The starting design was a 64-residue helical minibinder, modelled with its third helix lying against a largely helical surface of a CopG family transcriptional regulator.

Target sequence: MPAACMIGPFHMTPEILARIATARGYRDLSDLARQALASTAAPTSPAERIETARRLRQMANEIVDLVALGEALGGTSWEEITHALNRRDPSTVAKEYADSVADWEAMPEEQMAAAAEGFEDLDDWYARHREDQDPELPTPVADLLNRH

Starting binder sequence: SEELRRAKERLAELPASDDPVGVRELAELTLSKIASGEIQASYGTSLFIQIQADYYRGRVEAAQ

Folding the sequences together gives this model.
């Protein structure tokens, strides 16, 4: 077995759960974008096309929030997070995330484990959709869990 | 927001609640208000509320 499996049972932390949620967001965004490409040839209304594009934008914004939350849960400084967000004031940014950081840090382990169920579907999804230019990683999400 | 704080407090008491249906309905209403912009909250808060609600729905269903 890989050395990461020798650390004992993997432990769900709030940071790891946020990274799983982020990965689910990436998968869902990629799937919707692929589906939207197919609609180029399909009979769709202007409203449907605009609504799909707005949904893609919203999903990207949700991913940004999850990435920032995960970085904060992992100990990345608010100064660094703020700069990456192209924002100016770390105290304002920290206040905006403070409630979600506190909620996630207080989440019981059994709730986190339940929320993480099915993460293997992400590794399956990556294997099916990987192109030649993408990293050859057989289980990128499972590897995350084993290293932490 | 005070409304969001109260909703989270009510949801945190769900394991001891004598009204689990009412608490679930509060979660759904709160999520709807966040989606509409009526309540300002980051997506991490929305997902936390959803995780909590889904977890307790599963426990209620298992207990029959």

All structures and effects on binding were computed with a model, and none was measured.

Along the binder's third helix, Y43 rested against target E62, D65 and L66, with a backbone hydrogen bond to D65. Binder G44 made a backbone hydrogen bond to target W104, and binder L47 touched both L66 and W104. Further along, binder F48 covered target D103 and M107, while binder I51 met target W104, M107 and A115. Binder Y55 lay against target E110, Q111 and A114, and its neighbour Y56 hydrogen-bonded to Q111. From the first helix, K8 formed a salt bridge with target D103.

The first candidate combined K8R and L47Y, and it ranked far lower than the start. It could not be placed reliably on the target, so its contacts were unknown. Arginine preserved the charge that had paired with target D103, whereas tyrosine brought a larger, more polar group to the hydrophobic surface of target L66 and W104. Crowding there was plausible, but neither mutation was tested alone.

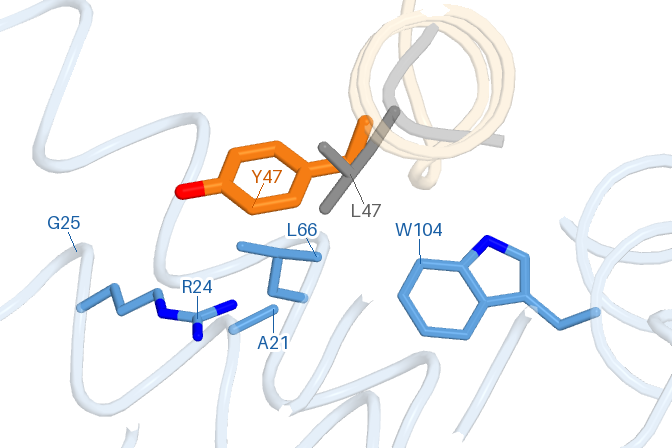
Binder L47Y near target A21, R24, G25, L66 and W104, with the old side chain in gray, the new one in orange and target residues in blue. Here and below, any dashes link polar atoms that lie close in one sampled model; only those that persist from model to model count as bonds in the text.

P20I and S32R, made together in the binder's second helix, ranked higher than the start. Neither position kept a lasting contact with the target before or after mutation. Elsewhere, binder T45 gained a hydrogen bond to target D103, and binder Y43 lost its contacts with target D65. Replacing proline can steady a helix, so the benefit may have been indirect, though it could not be assigned to either mutation. Both were carried forward in the best design so far.

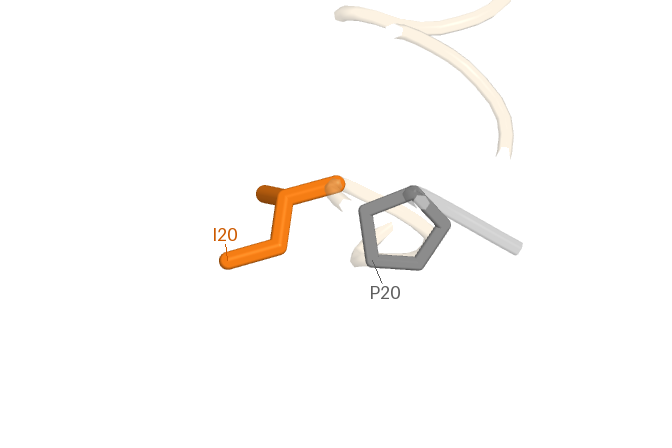
Binder P20I, with the old binder laid onto the new pose and no target residue near enough to draw.

Adding Q52K was expected to reduce affinity. In the third helix, the glutamine had only grazed target Q111, and the lysine hydrogen-bonded to it. However, target D103 lost both its salt bridge with binder K8 and its hydrogen bond with binder T45, and binder E3 came near the like charge of target E62. These costs may have outweighed the new bond and the added packing of binder I39 and Q40 against target D99 and E96, respectively. The candidate was set aside.

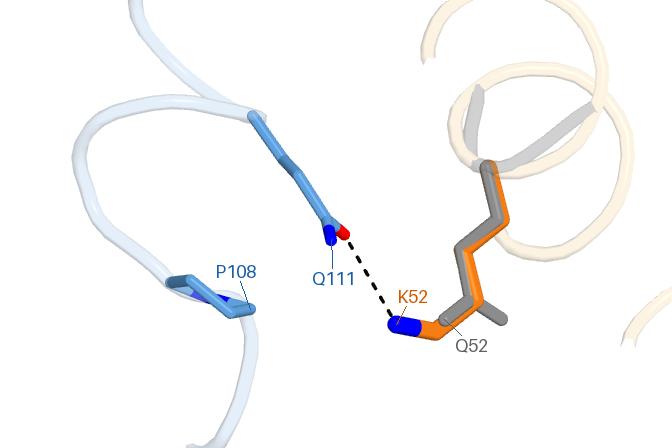
Binder Q52K beside target P108 and Q111.

A candidate carrying Y43W and I51F ranked far below the best design so far. The tryptophan kept the tyrosine's contacts with target E62 and L66 and added I63. The phenylalanine retained target W104, M107 and A115 and also reached L17. The contacts alone did not explain the fall, although the larger rings may have fitted less comfortably. Touching more of the target did not guarantee a better prediction.

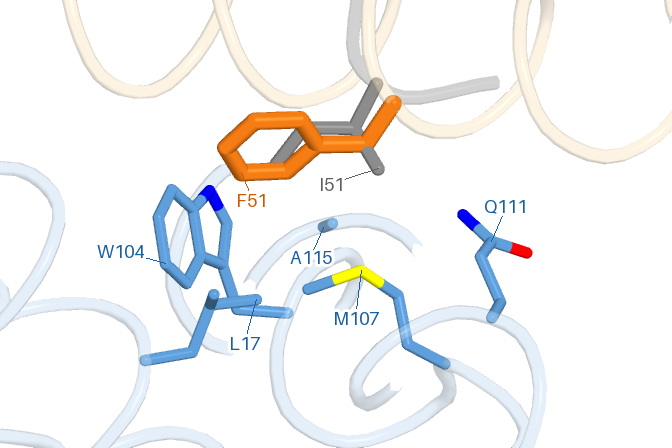
Binder I51F among target L17, W104, M107, Q111 and A115.

G58R, further along the third helix, was expected to reduce affinity sharply. The glycine had made no persistent contact with the target, and the mutant gave no dependable bound structure. A long, charged side chain may have lacked room where glycine had fitted, but there were no contacts to confirm this. Glycine stayed.

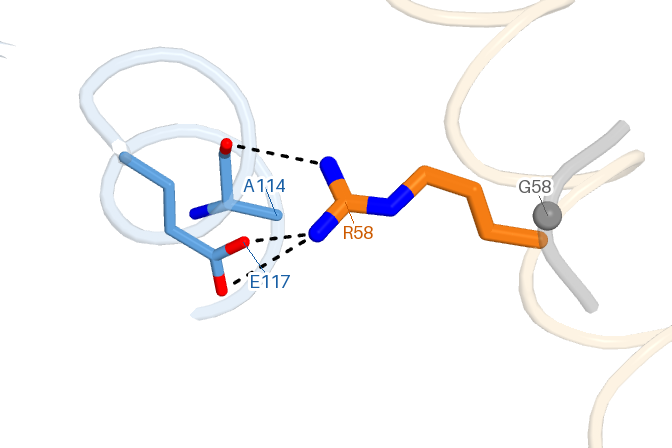
Binder G58R with target A114 and E117.

With T45Y, also in the third helix, the design ranked much lower. The threonine's hydrogen bond to target D103 gave way to packing by the tyrosine. Elsewhere, binder K8 gained a salt bridge with target D99, binder S42 bonded to target S100, and binder Y43 again touched target D65. The fall despite these gains suggested that a short hydroxyl-bearing side chain suited the carboxylate of D103 better than a bulky ring did.

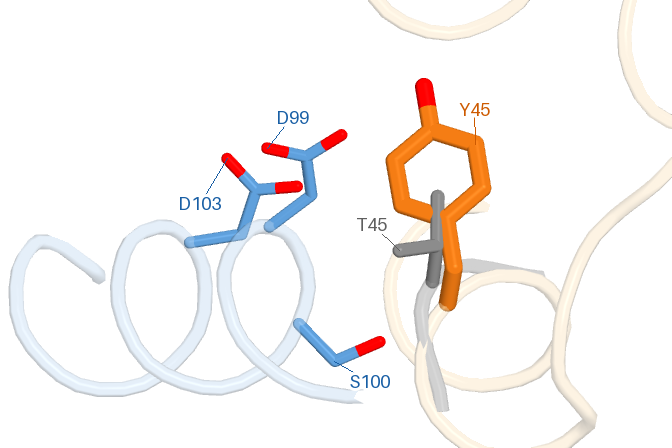
Binder T45Y next to target D99, S100 and D103.

The pair F48Y and I51S ranked lower and was not kept. Binder Y48 preserved the ring's contacts with target D103 and M107 and added a backbone hydrogen bond to target Q111. Binder S51 also bonded to Q111, and binder Q52 settled against it, but the isoleucine's contacts with target W104, M107 and A115 disappeared. Lost hydrophobic packing was a likely cost, though this candidate alone could not separate the mutations.

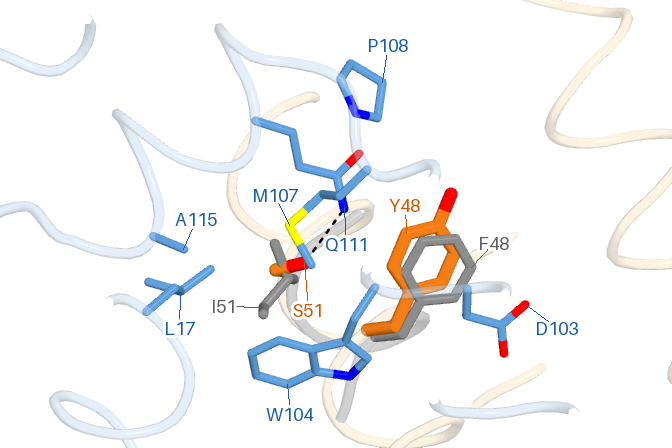
Binder F48Y and I51S with target L17, D103, W104, M107, P108, Q111 and A115.

P15E, in the first helix, was expected to enhance affinity. The proline had no consistent partner on the target, whereas the glutamate hydrogen-bonded to target Q111. Its longer side chain could accept a bond from the glutamine amide, and it apparently extended the interface without sacrificing existing packing. P15E joined P20I and S32R in the best design so far.

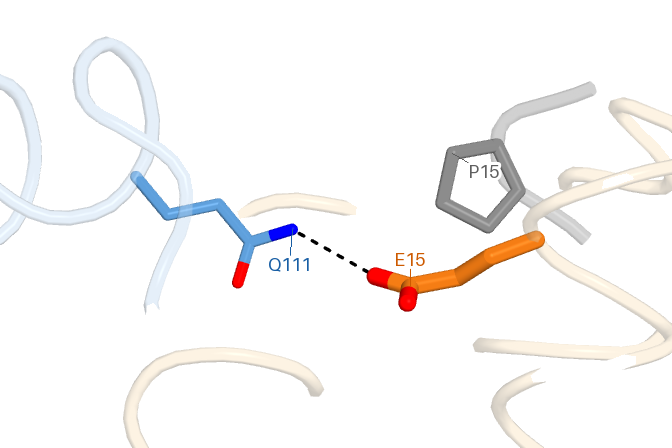
Binder P15E and target Q111.

On this background, I51H ranked lower. The isoleucine had been touching target W104, M107, Q111 and A115, and histidine kept only W104 and A115. A flat, polar ring probably matched this mostly nonpolar patch less well than a branched hydrocarbon did, and isoleucine remained.

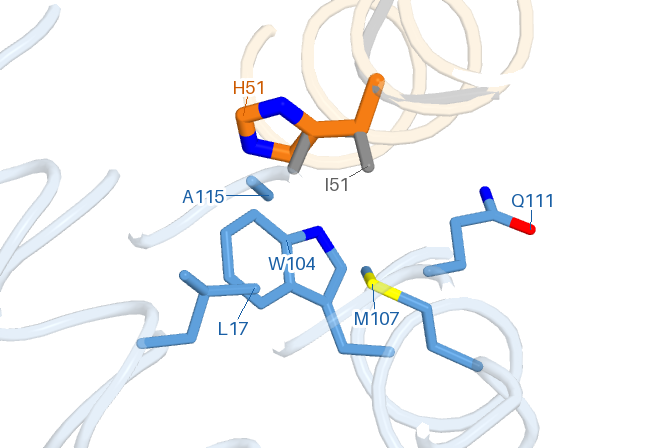
Binder I51H amid target L17, W104, M107, Q111 and A115.

The mutation Y55T was expected to reduce affinity greatly. The binder's tyrosine had spanned target E110 and Q111, but threonine reached only Q111. Both side chains carry a hydroxyl, so the loss pointed to the reach and broad face of the ring, which can lie against the carbon-rich stems of polar residues.

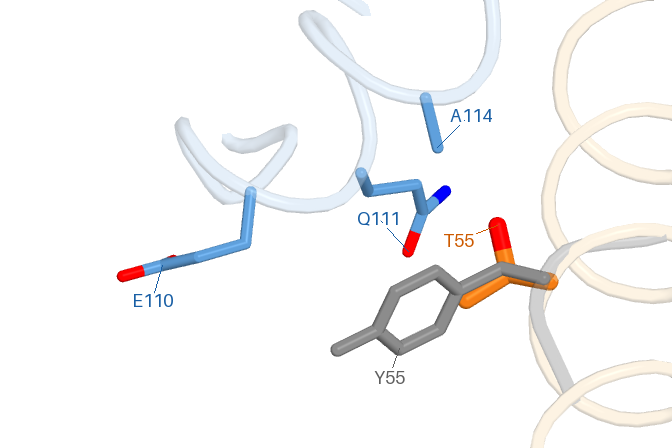
Binder Y55T opposite target E110, Q111 and A114.

Made on its own, I51S ranked below the best design so far. Serine again exchanged the packing against target W104, M107 and A115 for a hydrogen bond to target Q111. Binder Q52 came to rest on Q111, while binder E15 lost its bond there. Serine was thus unfavorable without F48Y, supporting the inference that a polar bond did not repay the loss of hydrophobic contact at this position.

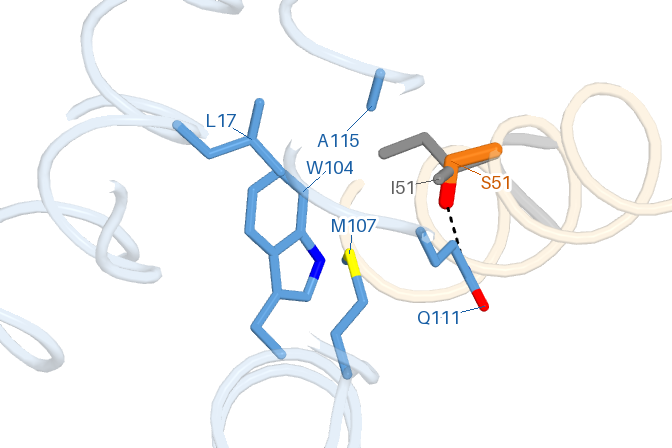
Binder I51S with target L17, W104, M107, Q111 and A115.

Y43H left the ranking essentially unchanged. Histidine lay against target E62 and L66 just as tyrosine had, which suggested that a smaller ring was sufficient at this end of the binder's third helix. The best design so far kept its tyrosine.

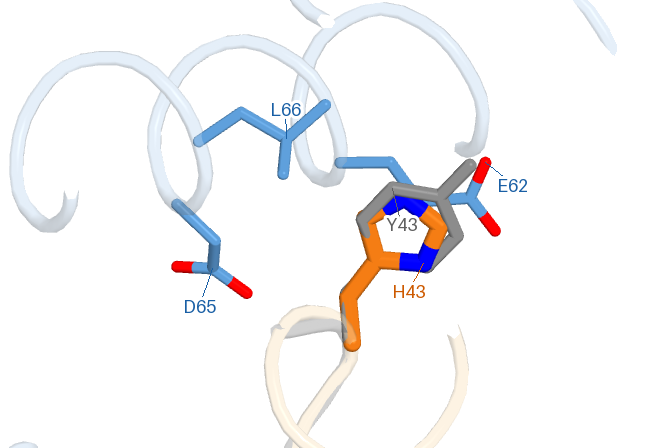
Binder Y43H alongside target E62, D65 and L66.

Q52K was then made in the design containing P15E, and it ranked higher. As before, a glancing contact with target Q111 became a hydrogen bond, but this time the binder's bonds to target D103 survived. The two Q52K candidates differed only at binder position 15, so the value of the lysine depended on that residue. Because E15 and K52 both reached Q111, their opposite charges may have helped to position each other. Q52K was carried forward.

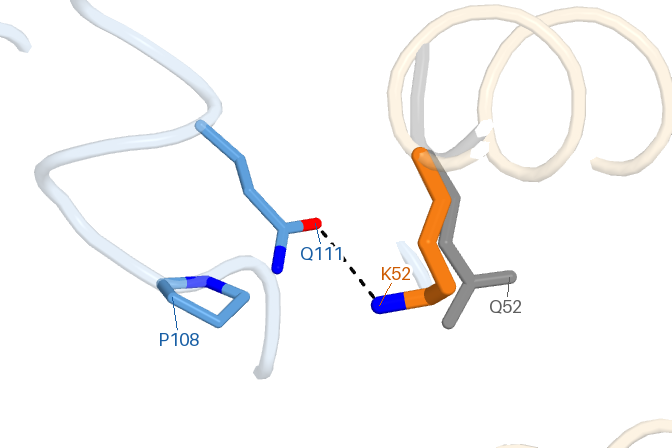
Binder Q52K near target P108 and Q111.

Together, Y43R and I51N were expected to reduce affinity substantially. Arginine maintained the tyrosine's contacts with target E62 and L66. Asparagine, however, touched only target A115, giving up W104, M107 and Q111. That loss fitted the earlier results for polar residues at binder position 51, although a cost from the arginine could not be excluded.

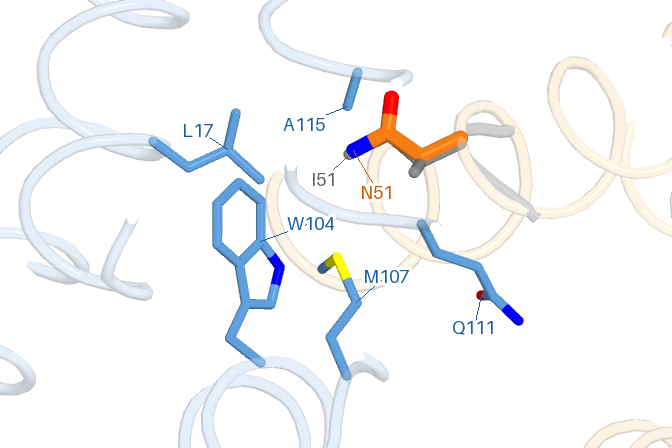
Binder I51N among target L17, W104, M107, Q111 and A115.

The candidate with K52D and Y55K ranked far lower, and its position on the target was too uncertain to assign contacts. Previously, binder K52 had bonded to target Q111, and binder Y55 had covered target E110, Q111 and A114. Aspartate may have repelled binder E15, and lysine lacked the tyrosine's flat surface, but either mutation or both could have been responsible.

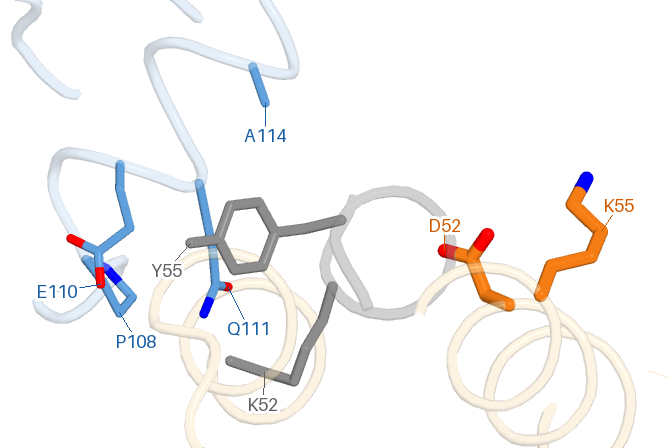
Binder K52D and Y55K, with the variant laid onto the earlier design's pose beside target P108, E110, Q111 and A114.

Y55S also ranked far below the best design so far. Serine stayed in touch with target Q111 but lost E110 and A114. As with threonine, a short side chain seemed unable to cover this stretch of target helix, and tyrosine was retained.

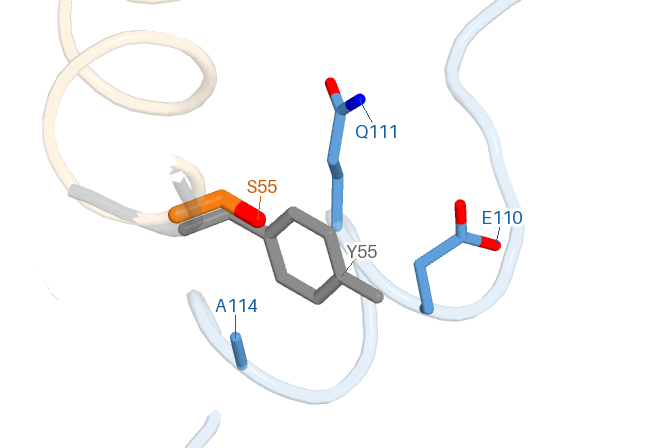
Binder Y55S facing target E110, Q111 and A114.

The best design overall carried P15E, P20I, S32R and Q52K. It ranked far higher than the start, and its interface was predicted with confidence.

Final binder sequence: SEELRRAKERLAELEASDDIVGVRELAELTLRKIASGEIQASYGTSLFIQIKADYYRGRVEAAQ

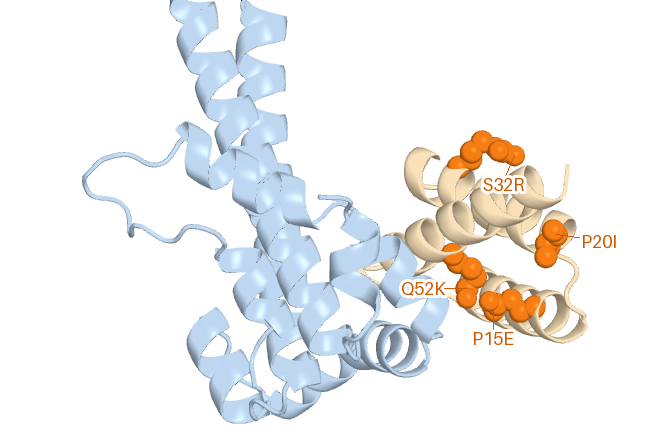
The whole final complex, with the target in pale blue, the binder in pale orange and the side chains that differ from the start as orange spheres.

For this target, the predictions favored a hydrophobic core on the binder's third helix, with L47, F48 and I51 covering target L66, W104, M107 and A115, and G44 making a backbone hydrogen bond to W104. Isoleucine was the best residue tried at binder position 51, and position 55 favored a large tyrosine ring across target E110, Q111 and A114. Position 43 accepted either tyrosine or histidine.

Around that core, the predictions favored polar partners for two target residues: binder K8 and T45 for D103, and binder E15 and K52 for Q111, with K52 helping only when E15 was present. Binder I20 and R32 were favored as a pair, without lasting target contacts. The predictions argued against polar residues at position 51, short side chains at 55, tyrosine at 45 and arginine at 58. Larger rings at 47 and 51 were also suspect, though tested only alongside other mutations. New hydrogen bonds were most useful when the hydrophobic core and the bonds to target D103 stayed intact.